The target is a bacterial tetratricopeptide repeat protein, or possibly one domain of it. The site is a largely helical surface where nonpolar side chains lie among polar and charged ones.

Target sequence: MHDPEAHKLFIKGLTAFNQGKMLSALAHFEKADSIERSPLTTSYLALCIASQRGQIRKAISLCEEAIQADPETPAHYLNLGKVYLLGHNKEEAIRVFREGLKYEVNQMIIDELVKLETRKPPVIRFLARDNPLNKYLGILLKKLGLR

The starting design, a 91-residue minibinder: SRREEIRRLAEELLEEIEEIASEDDSEVIKYIRKYGRENISLFKRTGDKEPLIQFLRYLEFILSSGALTNKEMREKIRELIRKIYEIIASQ

Predicted starting complex, target first:
């Protein structure tokens, strides 16, 4: 992303998104997209329109566009997986979350997969309490295939 | 005392954030500084670790979002995350 105003709007959108202010996030992402379309703007915009407008199929198409343009960025797979969850497609969400981990560790993808796992050994349940240190051990266990 | 320890830890984190912000003027770093100041100051005033957990989650969100692409700065944010984890674990 090269346009300074588009970049500023995108960062404002991300901040609102993290705060759960989804209408504000959507507005900022739409403005940023109107100035300069980028893969990150596209996939976050897609998640917001799925969440706020129920446009699941359009959101999937936009996330796939972002993945095609930028296939090694885990955030696109995180966003597509969340769109699938909003569309009640847990199986596809798990598939794309796992695909997103092929390129690098992404803590938010791992957190989503942990929430979706139906079998959690006692160690994971203990480590998944509100203790941030548990995330690192959980990541290691999942990388080893023990979950 | 425990209050003096909390104040010292909070001030160390605030200094780290200001150092990071002095090295990078990007919009994402400005937001990290703003959100960090808010949450670390609340930890400093109350001794409550929940603001640090919220700031930690924000930092991990930023790293996971792809918004911060500079590799050196990403590593500095990971180091900040480690420091916050250590503080949370000690409380």
């Amino acid at each position: 992303m090269h346009d300074p105003e588009a970049h500023k709007l995108f960062i404002k959108g991300l901040t609102a998104f993290n705060q759960g202010k989804m209408l504000s996030a959507l507005a900022h992402f739409e403005k940023a997209d109107s100035i300069e379309r980028s893969p990150l703007t596209t996939s976050y915009l897609a998640l917001c329109i799925a969440s706020q407008r129920g446009q699941i199929r359009k959101a999937i198409s936009l996330c796939e566009e972002a993945i095609q343009a930028d296939p090694e960025t885990p955030a696109h797979y995180l966003n597509l997986g969340k769109v699938y969850l909003l569309g009640h497609n847990k199986e596809e969400a798990i598939r794309v979350f796992r695909e997103g981990l092929k390129y690098e560790v992404n803590q938010m993808i791992i957190d989503e997969l942990v929430k979706l796992e139906t079998r959690k050994p006692p160690v994971i349940r203990f480590l998944a309490r509100d203790n941030p240190l548990n995330k690192y051990l959980g990541i290691l266990l999942k990388k080893l295939g023990l979950r | 005392s425990r209050r003096e320890e909390i104040r010292r830890l909070a001030e160390e984190l605030l200094e780290e954030i200001e150092e990071i912000a002095s090295e990078d003027d990007s919009e994402v770093i400005k937001y990290i500084r703003k959100y960090g100041r808010e949450n670390i100051s609340l930890f400093k005033r109350t001794g409550d670790k929940e603001p640090l957990i919220q700031f930690l989650r924000y930092l991990e969100f930023i790293l996971s979002s792809g918004a911060l692409t500079n590799k050196e700065m990403r590593e500095k944010i990971r180091e900040l995350i480690r420091k916050i984890y250590e503080i949370i674990a000690s409380q």

All structures and outcomes described here are computed, and none is measured. At the outset, E27, V28 and Y31 on the binder's second helix gather around target I11. On its third helix, Y58 meets target N18, F61 covers target L14, F17, N18 and M108, S64 hydrogen-bonds through its backbone to target N106, and S65 rests on target L14. Y85, on the fourth helix, lies against target L133 and Y136. Each round is compared with the working design, the best one so far.

The first round, Y58T/F61W/S65F, is predicted to destabilize the complex severely. It shortens the side chain facing target N18 and enlarges both of those beside target L14. Crowding is plausible, but no reliable binding pose emerges to show it.

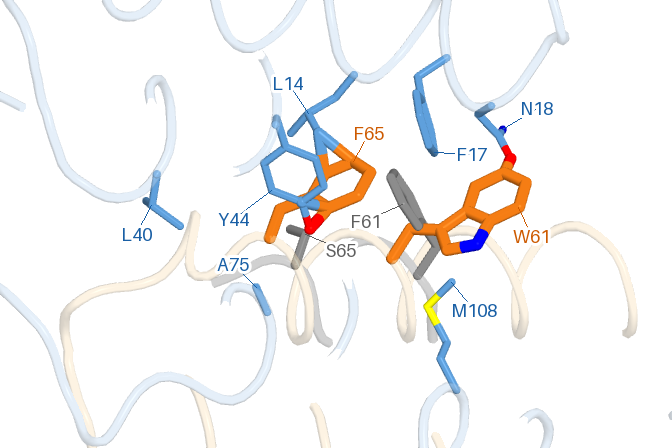
F61W and S65F near target L14, Y44 and M108, with old side chains gray, new ones orange and target residues blue. Dashes in these pictures mark polar contacts in a single prediction; some don't hold up in repeat predictions, and the text doesn't count them.

In the second round, E27K/Y58T/S64A appears to compromise modelled binding badly. The binder adopts a different pose in which none of these positions keeps a steady contact. Their former hold stretched from target K8 and I11 through N18 to N106 and M108, so the damage cannot be traced to one change.

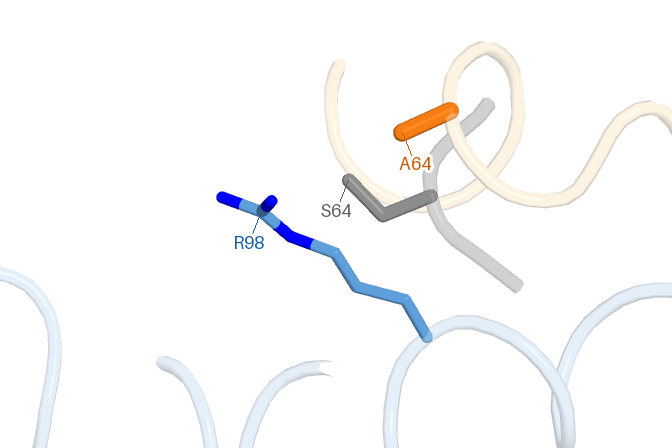
S64A and target R98, with the old binder laid onto the new pose.

The E27Y/V28W/Y85V variant underperforms the working design in predicted binding. Both new rings still meet target I11, and binder S65 gains a backbone hydrogen bond to target Y44. V85, however, only grazes target I139, where tyrosine rested on L133 and Y136. Either that loss or the added bulk may be responsible.

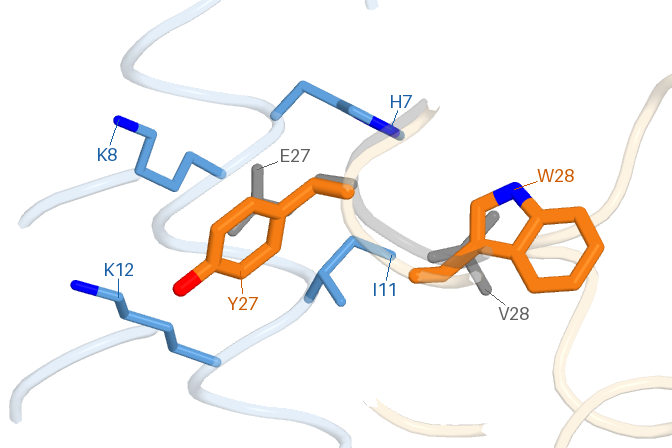
E27Y and V28W beside target H7, K8, I11 and K12.

Bearing V28A/G66K/I81A, the binder is expected to bind far less strongly. A28 scarcely reaches target I11, while K66, in the loop after the third helix, finds target T73. The pose shifts, giving binder Y58 a hydrogen bond to target T15 but costing S64 its bond to target N106. Binder position 81 has no steady contact before or after.

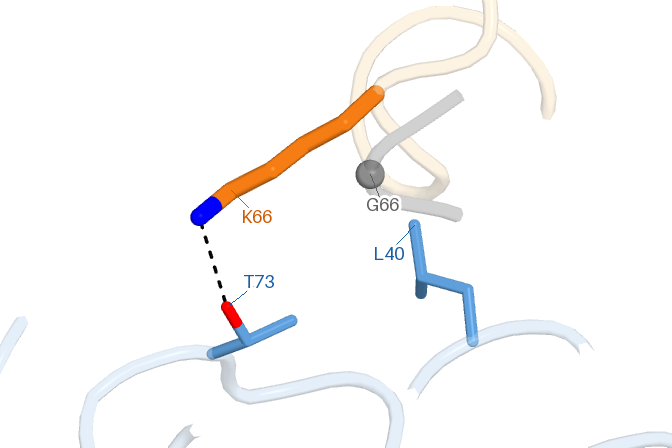
G66K with target L40 and T73.

The computed outcome of Y31N/F61S/A67N is a greatly destabilized complex, with no dependable pose. Small polar groups replace the rings that covered target I11 and L14, and another enters the loop near target F10. Lost hydrophobic contact is a likely cause.

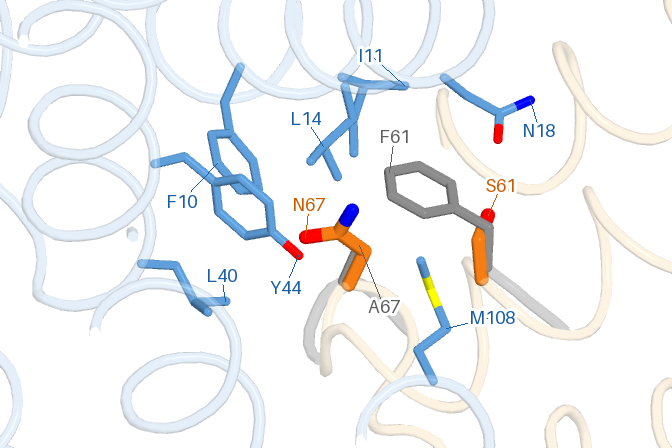
F61S and A67N laid onto the earlier design's pose, near target F10, I11 and L14.

R57Y/F61L/S65H appears, in the prediction, to impair binding sharply, and the binder cannot be placed with confidence. Its R57 had no steady partner, whereas F61 and S65 shared target L14. Histidine may be too bulky for the serine's place, though the round does not isolate it.

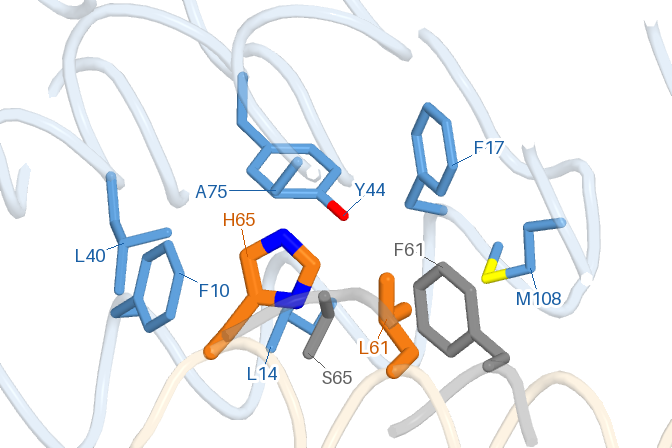
F61L and S65H among target L14, F17, Y44 and M108.

Predicted binding of the E27L/L56Y/F61K variant falls short of the working design's. L27 keeps the contacts with target K8 and I11, and Y56 merely brushes target R129. K61 still reaches target N18 and M108 but leaves L14 and F17, nonpolar partners that probably suit a charged group poorly. As the pose shifts, binder S64 gains a hydrogen bond to the backbone of target M108, and Y85 leaves target Y136.

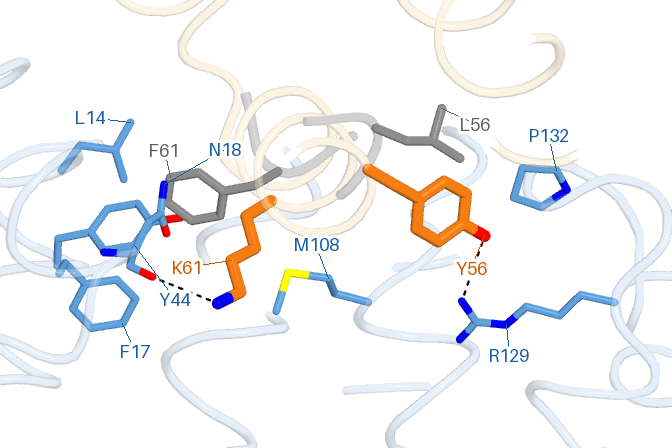
F61K and L56Y with target L14, N18, M108 and R129.

With F61I/S65V/A89Y, the binder is modelled to bind much less strongly and finds no convincing pose. Isoleucine and valine branch close to the backbone, which may fit awkwardly in the helix facing target L14. Binder position 89 had no lasting target contact to lose.

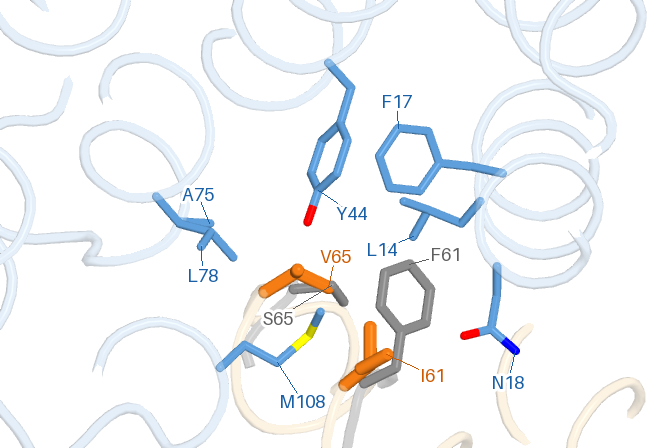
F61I and S65V laid onto the earlier design's pose, near target L14, Y44 and M108.

E27D/F61Y/A67P is computed to destabilize the complex heavily. It shortens the acid beside target K8, brings a hydroxyl toward target L14 and M108, and constrains the binder's loop with proline. Without a trustworthy pose, these possible costs cannot be separated.

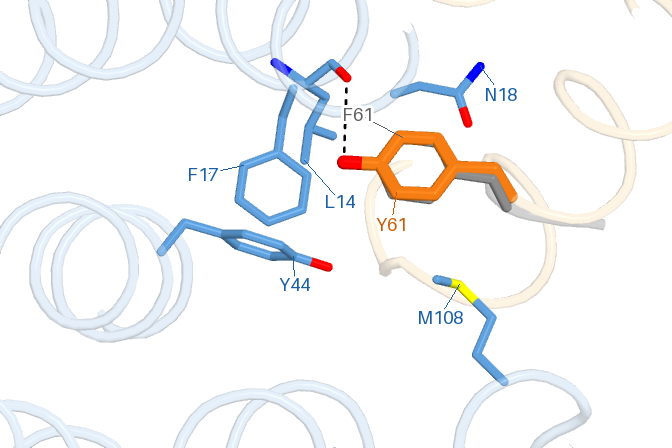
F61Y with target L14, F17, N18, Y44 and M108.

Y31M/I88Q appears roughly neutral for predicted binding. Binder Y31 lay against target I11, K12 and T15, whereas methionine only skims I11 and T15. Position 88 makes no steady contact either way. The pose shifts, bringing binder E27 onto target H7 and Y85 off target Y136. The ring at position 31 seems dispensable, but the changes are not kept.

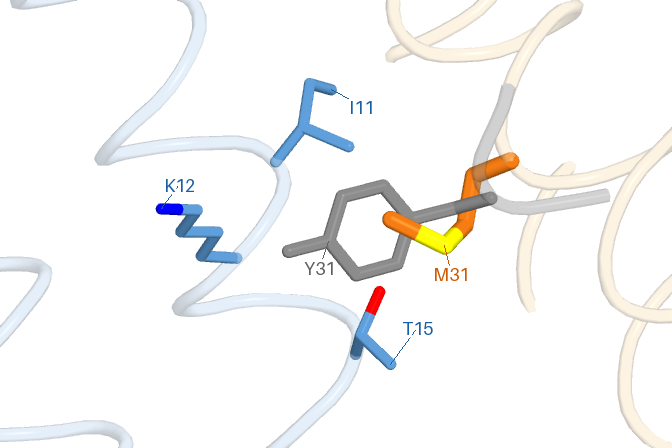
Y31M beside target I11, K12 and T15.

The E27S/Y31L/F61R variant trails the working design by a wide margin in computed binding, and its placement is uncertain. Side chains around target I11 shrink, and a charge replaces the ring over target L14 and F17. Burying arginine there would probably be costly.

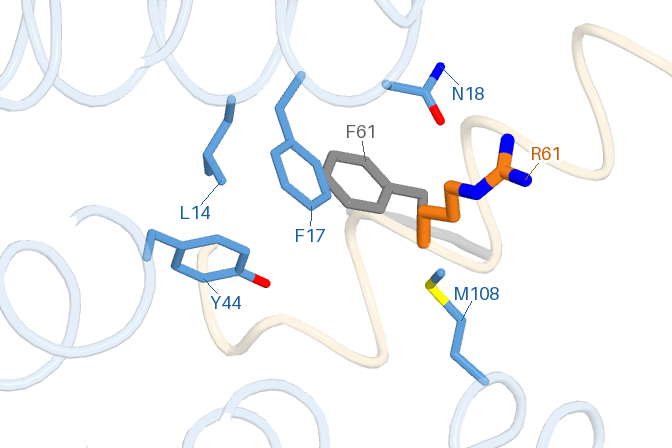
F61R laid onto the earlier design's pose, near target L14, F17 and M108.

Carrying S65T/G66R, the binder is predicted to bind less strongly. T65 adds target Y44 to its contact with L14, and R66 meets target T73 and forms a salt bridge with E104, where glycine only grazed L40. The pose shifts, drawing binder Y58 to target T15 and F61 to target Y44. Yet S64 loses its hydrogen bond to target N106 and Y85 leaves target Y136, losses that may outweigh the gains. The starting design remains the working design.

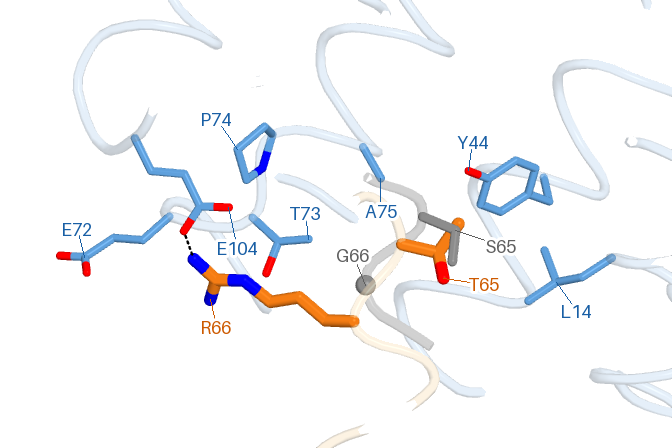
S65T and G66R with target L14, Y44, T73 and E104.

The modelled outcome of R57H/F61L/A67V is a more stable complex, and this variant becomes the working design. L61 keeps the phenylalanine's partners and adds target Y44. V67 settles against target F10 and L14, which alanine hardly reached, while H57 only brushes target N18. In the shifted pose, binder Y58 hydrogen-bonds to target T15 and S65 meets target Y44. Closer nonpolar packing is a plausible explanation, but leucine, also present in the sixth round, cannot take the credit alone.

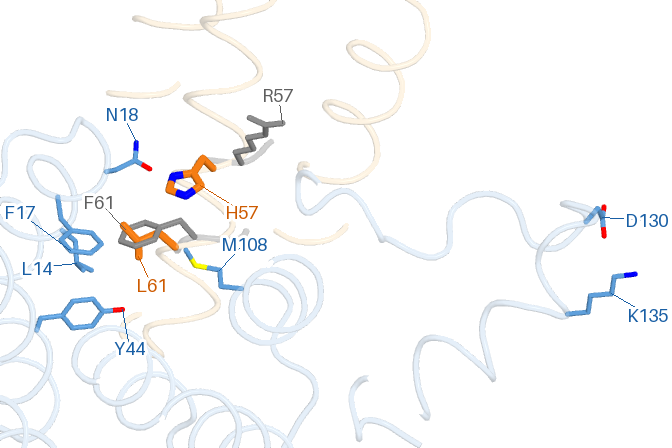
F61L and R57H with target L14, F17, N18, Y44 and M108.

Q54D/E60P/I81M appears to compromise computed binding severely, leaving no credible pose. Binder Q54 lightly touched target N18, I81 had no steady contact, and E60 rested on target Q107 near the like-charged D111. Proline removes that repulsion, but it lacks a backbone amide hydrogen and probably disrupts the third helix.

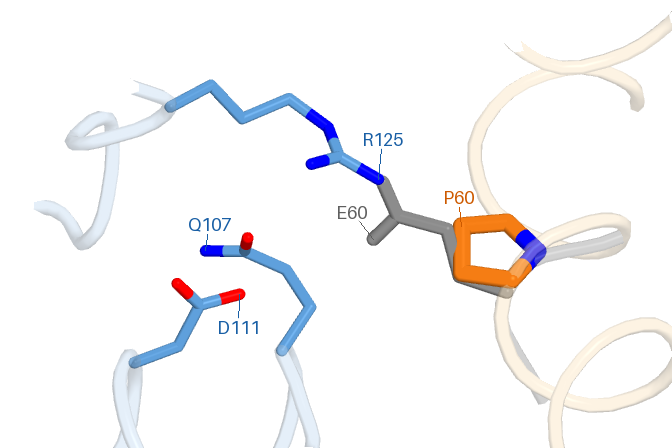
E60P laid onto the earlier design's pose, near target Q107, D111 and R125.

The S65T/G66R/Y85M variant outperforms the working design in predicted binding and is carried forward. T65 extends the serine's contacts with target L14 and Y44 to L40 and A75. R66 lies along target E72 and T73, hydrogen-bonds to the E72 backbone and pairs with E104. Binder S64 gains a backbone-to-backbone hydrogen bond with target A75, and Q54 a backbone bond to target N18, although L61 leaves N18 and S64 leaves target M108. Position 85 is marginal before and after. The same pair at 65 and 66 fared worse in the twelfth round, so its value seems to depend on the changes adopted since, on Y85M, or on both.

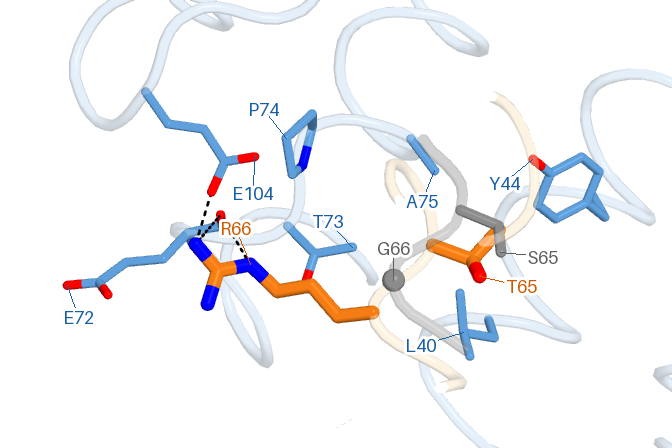
S65T and G66R among target L40, Y44, E72, A75 and E104.

Bearing Y31E/N39L, the binder is expected to bind more strongly, and both changes are kept. Where tyrosine lay on target I11 and K12, E31 retains I11 and hydrogen-bonds to T15, whose hydroxyl suits a carboxylate. Binder Y35 gains contact with target N18, although Y58 loses a backbone bond to it, V67 leaves target I11, and K34 nears the like-charged target K12. Position 39 has no steady target contact in either form, so any contribution from it is presumably indirect.

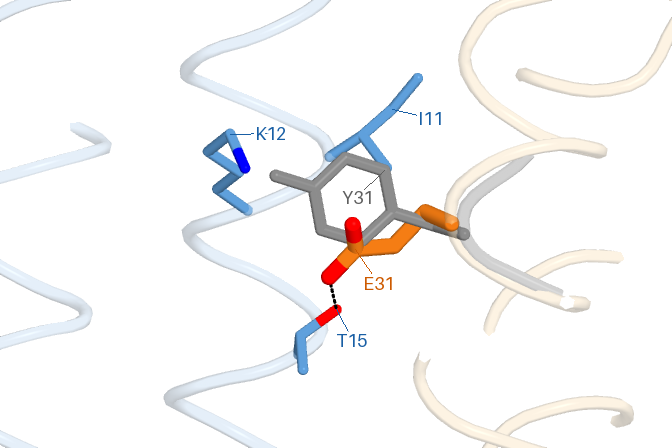
Y31E beside target I11, K12 and T15.

This design is the best overall. It carries Y31E/N39L/R57H/F61L/S65T/G66R/A67V/Y85M, has a confidently modelled interface, and is predicted to bind far better than the start.

Final sequence: SRREEIRRLAEELLEEIEEIASEDDSEVIKEIRKYGRELISLFKRTGDKEPLIQFLHYLELILSTRVLTNKEMREKIRELIRKIMEIIASQ

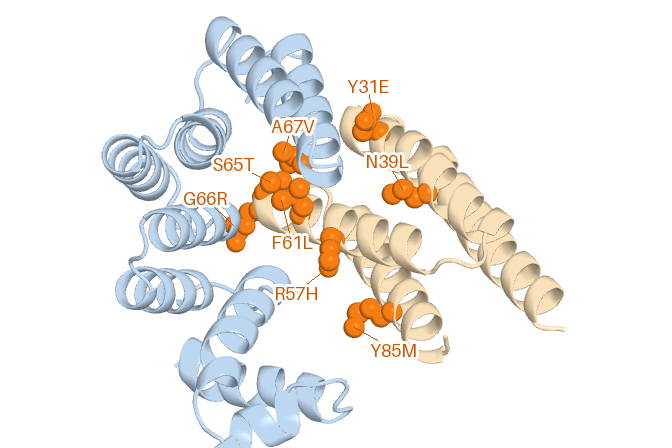
The final complex, with the target pale blue, the binder pale orange and side chains that differ from the start as orange spheres.

The predictions favor a binder whose third helix and following loop fit closely over target F10, L14, L40, Y44 and M108. The preferred combination is moderate in size: leucine at binder position 61, threonine at 65 and valine at 67, with V28 of the second helix on target I11. Polar contacts surround this core. Binder E31 and Y58 hydrogen-bond to target T15, Y35 and the Q54 backbone to target N18, and S64 to target A75 and N106, while R66 supplies a long, positive side chain for target E104 and the E72 backbone.

The predictions disfavor variants with charged, small polar or larger aromatic residues at binder position 61, rings at 65, threonine in place of Y58, or proline at 60 or 67, along with poses that cost S64 its hydrogen bonding. Because the changes come in groups, these preferences apply to combinations: a new salt bridge or packing contact is favored when the rest of the interface can accommodate it.